Researcher: The target is a bacterial sulfur relay protein of the TusE/DsrC/DsvC family: MPNAVLAGIEVEVNDEGFFEDPTQWTEEMATELADIYGVPTPLTDQHWTVLHFMRQEFFEKGTGPTVRKLGKTSGVTVKELYQLFPKGPAKLAARVAGIPKPRGCI

The starting design is a 74-residue minibinder: DRELRRIERLYARYRRLVRRKKARERNGEEEDEELEEEIDITGQSLLEAMHRYFIENGLDFDLFIELAELIMAL

Co-folded model of the target and the binder:
Amino acid sequence: MPNAVLAGIEVEVNDEGFFEDPTQWTEEMATELADIYGVPTPLTDQHWTVLHFMRQEFFEKGTGPTVRKLGKTSGVTVKELYQLFPKGPAKLAARVAGIPKPRGCI
Amino acid sequence: DRELRRIERLYARYRRLVRRKKARERNGEEEDEELEEEIDITGQSLLEAMHRYFIENGLDFDLFIELAELIMAL
């Protein structure tokens, strides 16, 4: 299994770079992941709202939310999601939030 | 165009699933969790395919957002 070092800690990631164990995640790791994957920095209150919603949904439902669910329930619009997390907001937000890739994402 | 055909198939599937949901609502039936999950997954795949197509063909981002919002309001 490939490993990554984030915030000085070795974490296990899959072949696409998603966390195998989401409980290892810290907010410092999210900042590093944002820099690595091209999320606009510094992370704003809206970024953190989305990241924590992603994690809450994953721990409650077993999968991260889609853009449709985020747009309905997170308080952040679809346009804002694409601005905060360019190129694939559900996938990119899940990556930075240290949860597995949401279903329906390629 | 292969990518457009994939988008068309995803859109057709998305529309069929949404029509099923609306029919259940009109009939007073309870929300079907499996149907909701299928709508979410299909919608996610559809938006991803559309966005990639817009990027690869240099199409306008604001137009993509308008279409995405219309689709999700269905």
């Amino acid at each position: 299994m490939p490993n990554a070092v984030l915030a000085g800690i070795e974490v296990e990631v899959n072949d696409e770079g998603f966390f195998e164990d989401p409980t290892q995640w810290t907010e410092e790791m999210a900042t590093e992941l944002a820099d690595i994957y091209g999320v606009p920095t510094p992370l704003t209150d809206q970024h953190w709202t989305v990241l924590h919603f992603m994690r809450q949904e994953f721990f409650e439902k077993g999968t991260g939310p889609t853009v449709r669910k985020l747009g309905k329930t997170s308080g952040v619009t679809v346009k804002e999601l694409y601005q905060l997390f360019p190129k694939g907001p559900a996938k990119l937000a899940a990556r930075v939030a240290g949860i597995p890739k949401p279903r329906g994402c390629i | 165009d292969r990518e457009l055909r994939r988008i068309e198939r995803l859109y057709a599937r998305y529309r069929r699933l949404v029509r099923r949901k609306k029919a259940r609502e009109r009939n007073g039936e309870e929300e079907d969790e499996e149907l909701e999950e299928e709508i979410d997954i299909t919608g996610q795949s559809l938006l991803e395919a559309m966005h990639r197509y817009f990027i690869e063909n240099g199409l306008d981002f604001d137009l993509f957002i308008e279409l995405a919002e219309l689709i999700m309001a269905l």

Where do they meet?

Modeller: Binder helix 2 runs past the target's Thr66, Val67 and Arg68 and its tail, Arg103 to Ile106. Helix 3 covers target Val78, Lys79 and Tyr82. All structures and effects on binding here are computed, not measured, and reflect how a prediction model rates the interface.

Researcher: What does His51→Gln do, in helix 2?

Modeller: It is predicted to boost binding greatly, and this becomes the working design. Histidine rests against target Tyr82 and Lys87. Glutamine stays against Lys87 and adds a hydrogen bond to the backbone of target Gly88, so its flexible amide seems to suit this loop. Elsewhere, binder Glu69 picks up target Val78 and Lys79, while binder Ser45 loses a hydrogen bond and Asp62 a salt bridge.

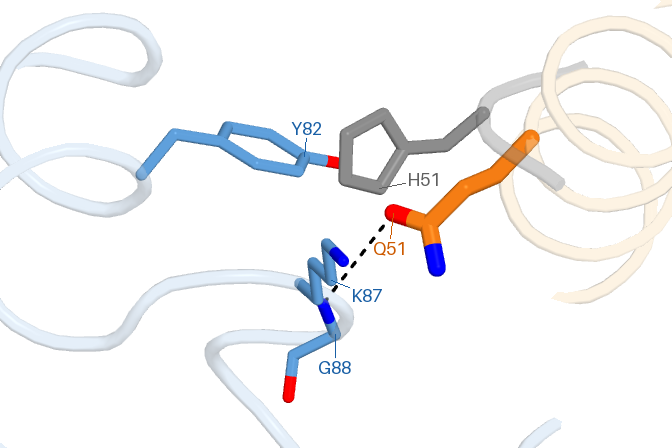
His51→Gln beside target Tyr82, Lys87 and Gly88, with the old side chain gray, the new one orange and target residues blue. These views use one predicted model apiece and draw its polar contacts as dashes; the description keeps to bonds found in a majority of the models.

Researcher: And Ser45→Ile with Leu47→Tyr, on the same helix?

Modeller: That design is far inferior by the score. Isoleucine only grazes target Gly104, as serine does. Tyrosine keeps leucine's contact with target Val67 and reaches Pro89, but binder Gln51 trades its bond to target Gly88 for one to Lys87. Added bulk may disturb the fit, though neither edit can be blamed alone.

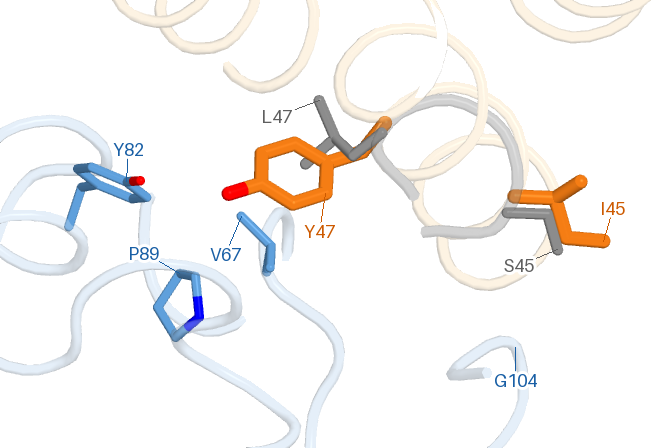
Ser45→Ile and Leu47→Tyr with target Val67, Tyr82, Pro89 and Gly104.

Researcher: What about Ile39→Arg in helix 2 with Glu69→Phe in helix 3?

Modeller: Together they are predicted to destabilize the complex severely, and the binder sits differently. Isoleucine lies against target Arg68, whereas arginine finds no lasting partner, perhaps because like charges repel. Phenylalanine still touches target Val78 but lacks glutamate's hydrogen bond to the Lys79 backbone.

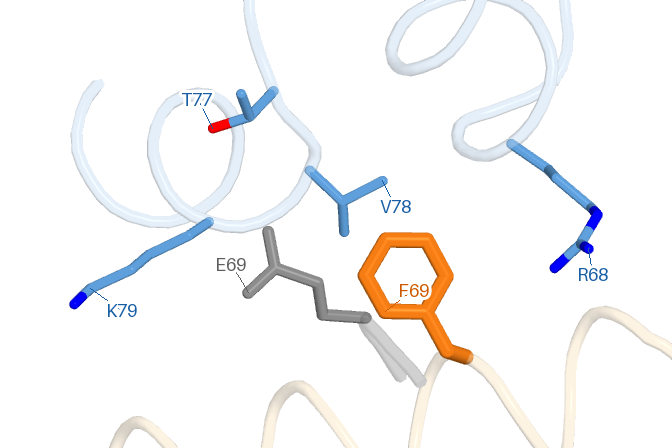
Glu69→Phe with target Arg68, Thr77, Val78 and Lys79.

Researcher: How does Gln51→Met fare?

Modeller: It is predicted to diminish binding. Methionine lies along target Lys87 and Gly88 without glutamine's hydrogen bond to the backbone. The side chains are similar in size, which suggests that the polar tip matters.

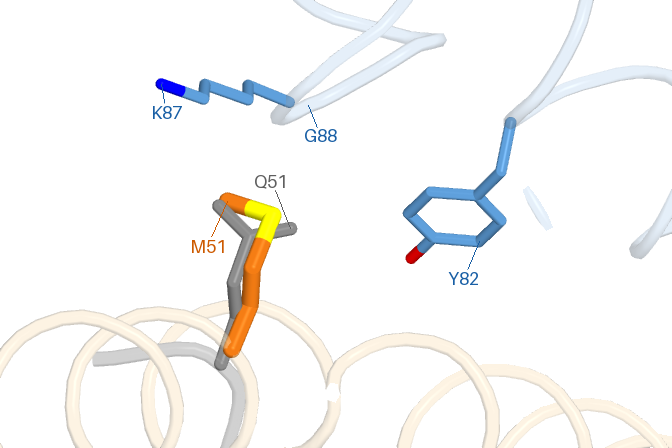
Gln51→Met with target Tyr82, Lys87 and Gly88.

Researcher: What comes of Ile39→Trp with Glu48→Asp, both in helix 2?

Modeller: The pair is predicted to stabilize the complex, and both edits join the working design. Tryptophan keeps the contact with target Arg68, and an aromatic face generally suits arginine's flat, charged end. The shorter aspartate gives up target Cys105 but still hydrogen-bonds to the Ile106 backbone. Binder Tyr14 and Asp40 gain hydrogen bonds to target Arg68 and Thr66, respectively. Either edit, or both, could be responsible.

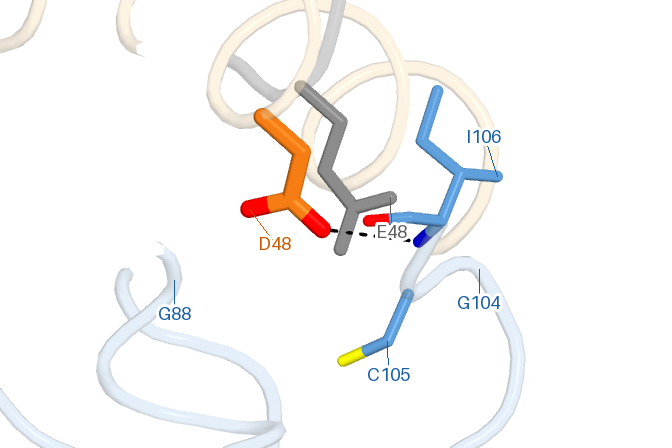
Glu48→Asp with target Gly88, Gly104, Cys105 and Ile106.

Researcher: What happens with Ser45→Arg?

Modeller: By the score, it is inferior. In the working design, serine touches target Ile106 and hydrogen-bonds to the Gly104 backbone through both its hydroxyl and its own backbone. Arginine merely leans on Gly104, and may be too long to sit so close to the tail.

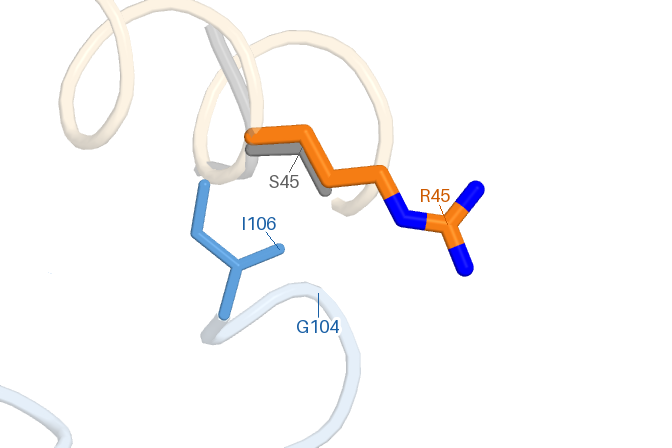
Ser45→Arg with target Gly104 and Ile106.

Researcher: And Ser45→Met?

Modeller: This is predicted to diminish binding too. Methionine touches target Gly104 without serine's hydrogen bonds, and binder Ile41 loses contact with that glycine. Since methionine is neutral, charge alone is unlikely to explain this position's preference.

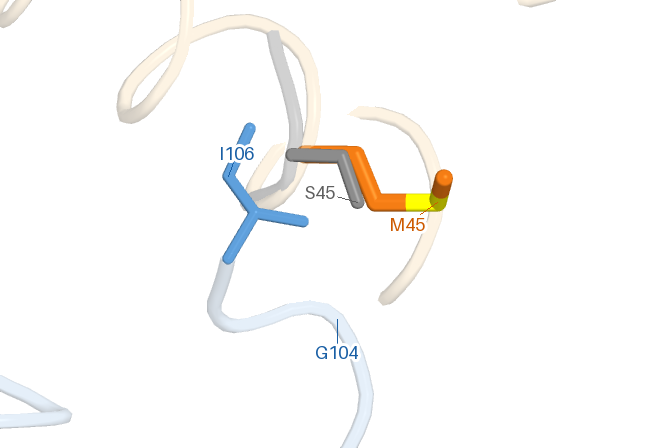
Ser45→Met with target Gly104 and Ile106.

Researcher: What does Asp48→Ser do?

Modeller: It is predicted to destabilize the complex greatly. Aspartate holds the backbone of target Ile106, while serine makes no stable contact. The binder shifts, and its Tyr14 and Trp39 leave target Arg68 as its Glu37 loses a salt bridge to target Arg103. Serine probably lacks the reach or charge to secure the end of the tail.

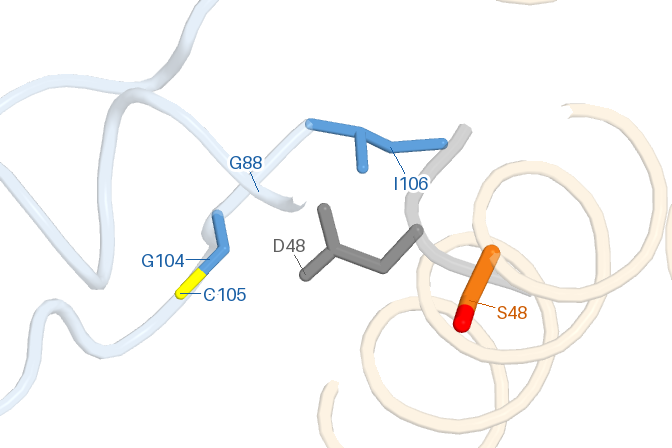
Asp48→Ser with target Gly88, Gly104, Cys105 and Ile106.

Researcher: How about Leu47→Tyr by itself?

Modeller: The design is far inferior by the score. Leucine nestles against target Val67. Tyrosine touches Arg68 as well, but the binder moves, and its Tyr14 and Trp39 lose that arginine. The ring may simply need more room than this spot offers.

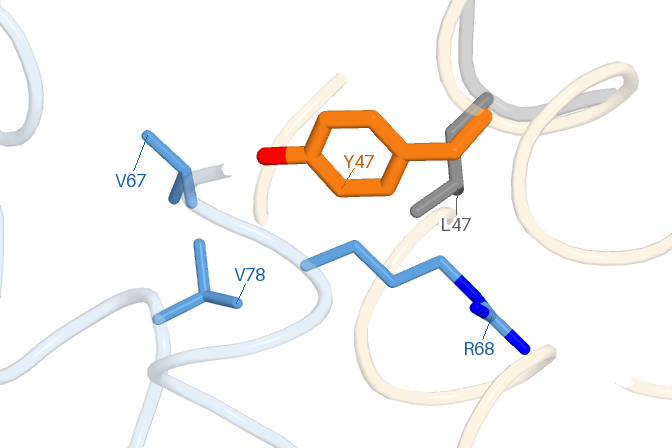
Leu47→Tyr with target Val67, Arg68 and Val78, the old binder laid onto the new pose.

Researcher: And Leu47→Trp?

Modeller: Tryptophan is predicted to diminish binding sharply. The binder cannot be placed reliably, so there are no new contacts to interpret. Crowding where leucine meets target Val67 is only a plausible guess.

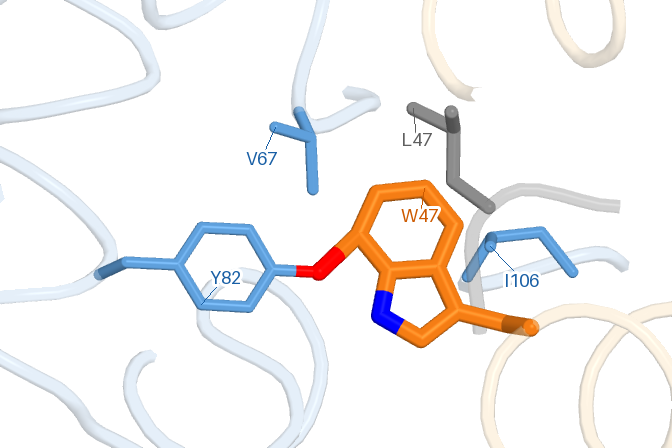
Leu47→Trp with target Val67, Tyr82 and Ile106.

Researcher: What about Asp40→Ser with Arg52→Glu, along helix 2?

Modeller: They are predicted to destabilize the complex strongly. Aspartate hydrogen-bonds to target Thr66 and forms a salt bridge with Arg68; serine, in a displaced binder, bonds to the target's Arg103 backbone instead. Arginine's hydrogen bond to the target's Ile106 backbone also disappears, with glutamate finding no steady replacement. Both edits remove polar links, and their effects cannot be separated.

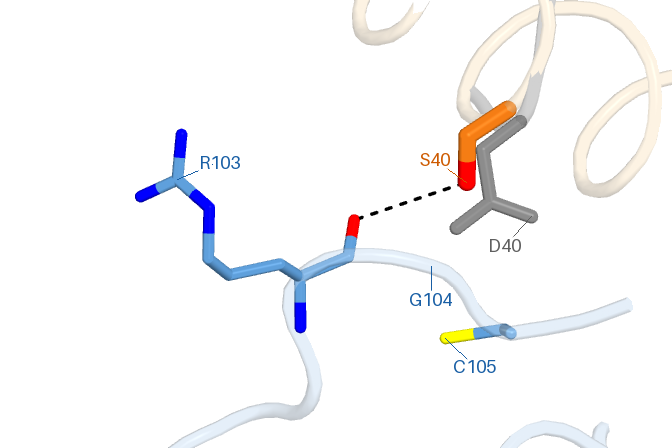
Asp40→Ser with target Arg103, Gly104 and Cys105, the old binder laid onto the new pose.

Researcher: Over in helix 1, what does Tyr14→Leu do?

Modeller: It is predicted to diminish binding. Tyrosine hydrogen-bonds to target Arg68, while leucine, shorter and without a hydroxyl, makes no lasting contact. Binder Asp40 also loses target Thr66, so the tyrosine may help organize this corner of the interface.

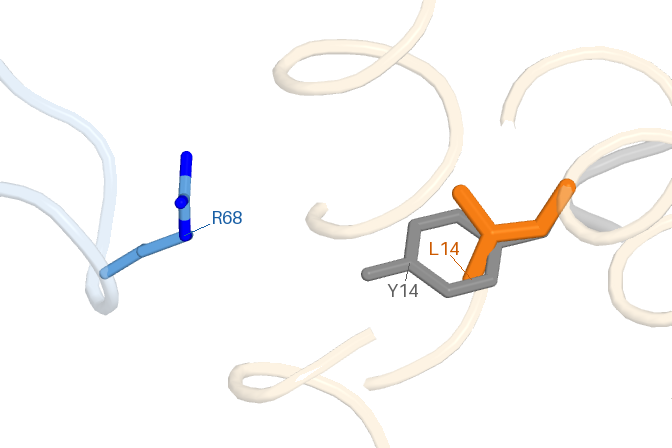
Tyr14→Leu with target Arg68.

Researcher: And Phe61→Tyr, in helix 3?

Modeller: That is inferior to the working design by the score. Phenylalanine fits against target Lys79, Tyr82 and Gln83. Tyrosine gains a hydrogen bond to the Lys79 backbone but stays packed only against Tyr82. The new bond apparently does not repay the lost packing.

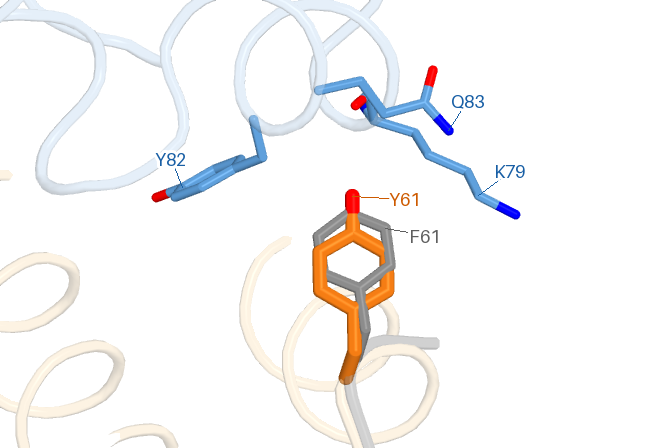
Phe61→Tyr with target Lys79, Tyr82 and Gln83.

Researcher: How do Gln44→Lys and Ala49→Asn fare, in helix 2?

Modeller: This pair is predicted to diminish binding greatly. Glutamine sits among target Thr66, Gly104 and Cys105 and hydrogen-bonds to the Val67 backbone. With the binder shifted, lysine only skims target Lys91, Cys105 and Ile106, and asparagine loses alanine's faint contact with Ile106. Losing glutamine's central position is a likely cause, but the pair does not isolate it.

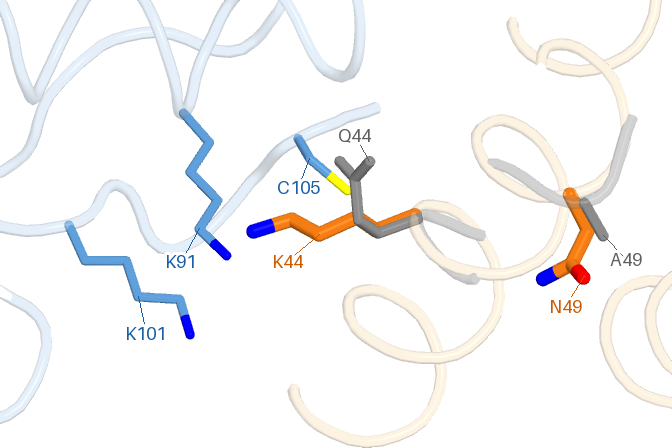
Gln44→Lys and Ala49→Asn with target Lys91, Lys101 and Cys105, the old binder laid onto the new pose.

Researcher: What happens with Asp40→Tyr?

Modeller: The score rates it far inferior. Aspartate's links to target Thr66 and Arg68 give way to ring contacts with target Lys101, Pro102, Gly104 and Cys105 as the binder slides. A small acid facing Arg68 seems to help keep the helix in register.

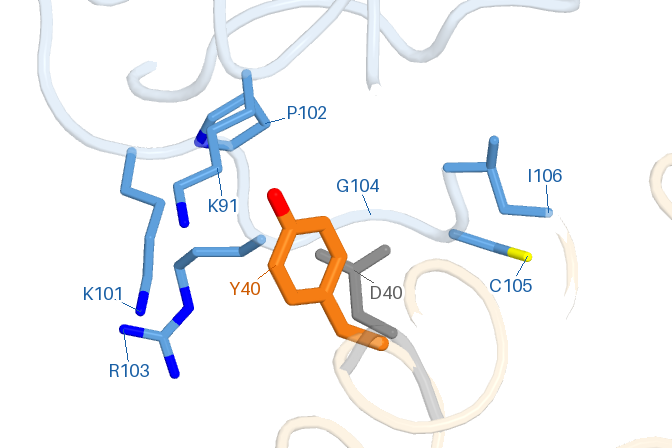
Asp40→Tyr with target Lys91 and Lys101 through Ile106, the old binder laid onto the new pose.

Researcher: And Ser45→Gln?

Modeller: It is predicted to destabilize the complex. Although glutamine can form hydrogen bonds, here it only rests on target Gly104, and binder Ile41 loses that residue. Serine's small size appears to matter along with its polarity.

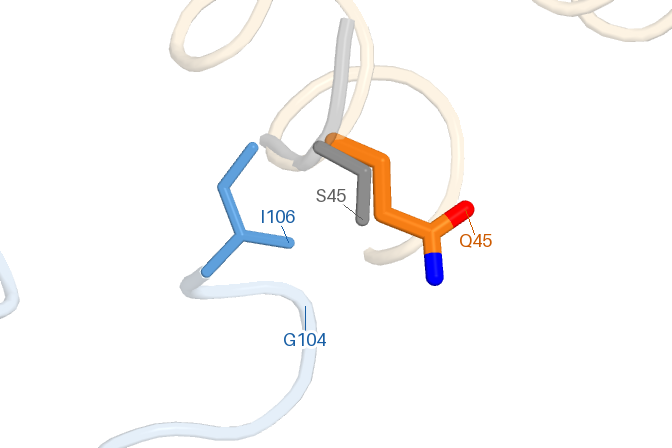
Ser45→Gln with target Gly104 and Ile106.

Researcher: What does Leu47→Phe do?

Modeller: It is predicted to diminish binding severely. Phenylalanine extends beyond target Val67 to Arg68 and Val78, but the binder is displaced, separating its Tyr14 and Trp39 from target Arg68 and its Glu37 from target Arg103. This ring has no polar group, so bulk or shape is the likelier problem for all three aromatics.

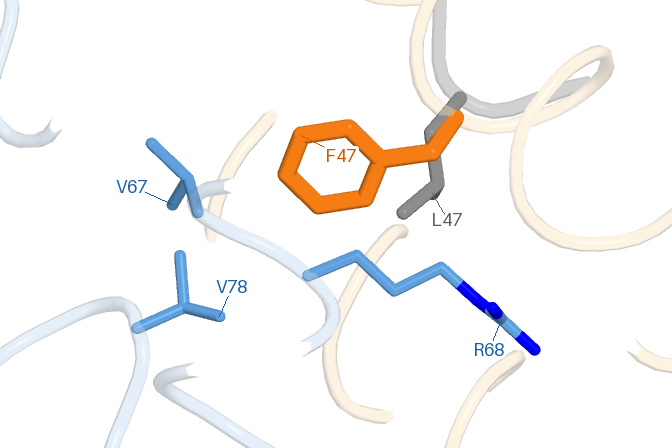
Leu47→Phe with target Val67, Arg68 and Val78, the old binder laid onto the new pose.

Researcher: Which design is best overall?

Modeller: The one carrying His51→Gln, Ile39→Trp and Glu48→Asp. It is far superior to the start by the score, and its interface is confidently predicted. Its sequence is: DRELRRIERLYARYRRLVRRKKARERNGEEEDEELEEEWDITGQSLLDAMQRYFIENGLDFDLFIELAELIMAL

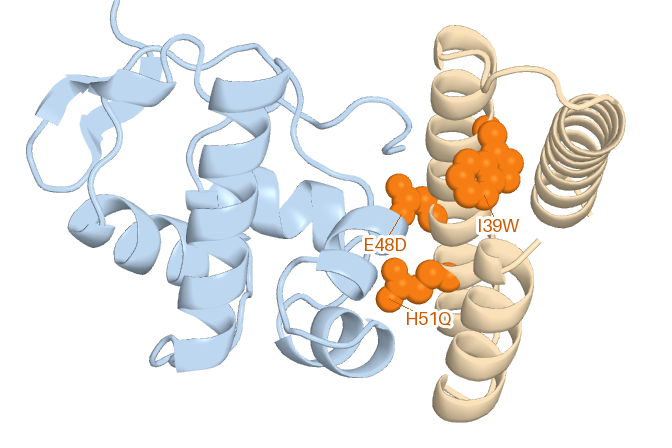
The whole final complex, with the target pale blue, the binder pale orange and the changed side chains Trp39, Asp48 and Gln51 as orange spheres.

Researcher: So what does this target want from a binder?

Modeller: The predictions favor polar side chains sized to meet the target's backbone: binder Gln51 at target Gly88, a small Ser45 at Gly104, an acid at binder position 48 for Ile106 and, less certainly, Gln44 at Val67. Around target Arg68, they favor the binder's acidic Asp40 and hydrogen-bonding Tyr14, with Trp39 alongside, though its benefit appears only together with Asp48. For nonpolar contact, they favor binder Leu47 against target Val67 and binder Phe61 against target Tyr82.

On the binder, they argue against aromatics at 47, larger side chains at 45, a hydroxyl on the ring at 61, and giving up the acids at 40 and 48 or the hydrogen bonds at 14 and 51.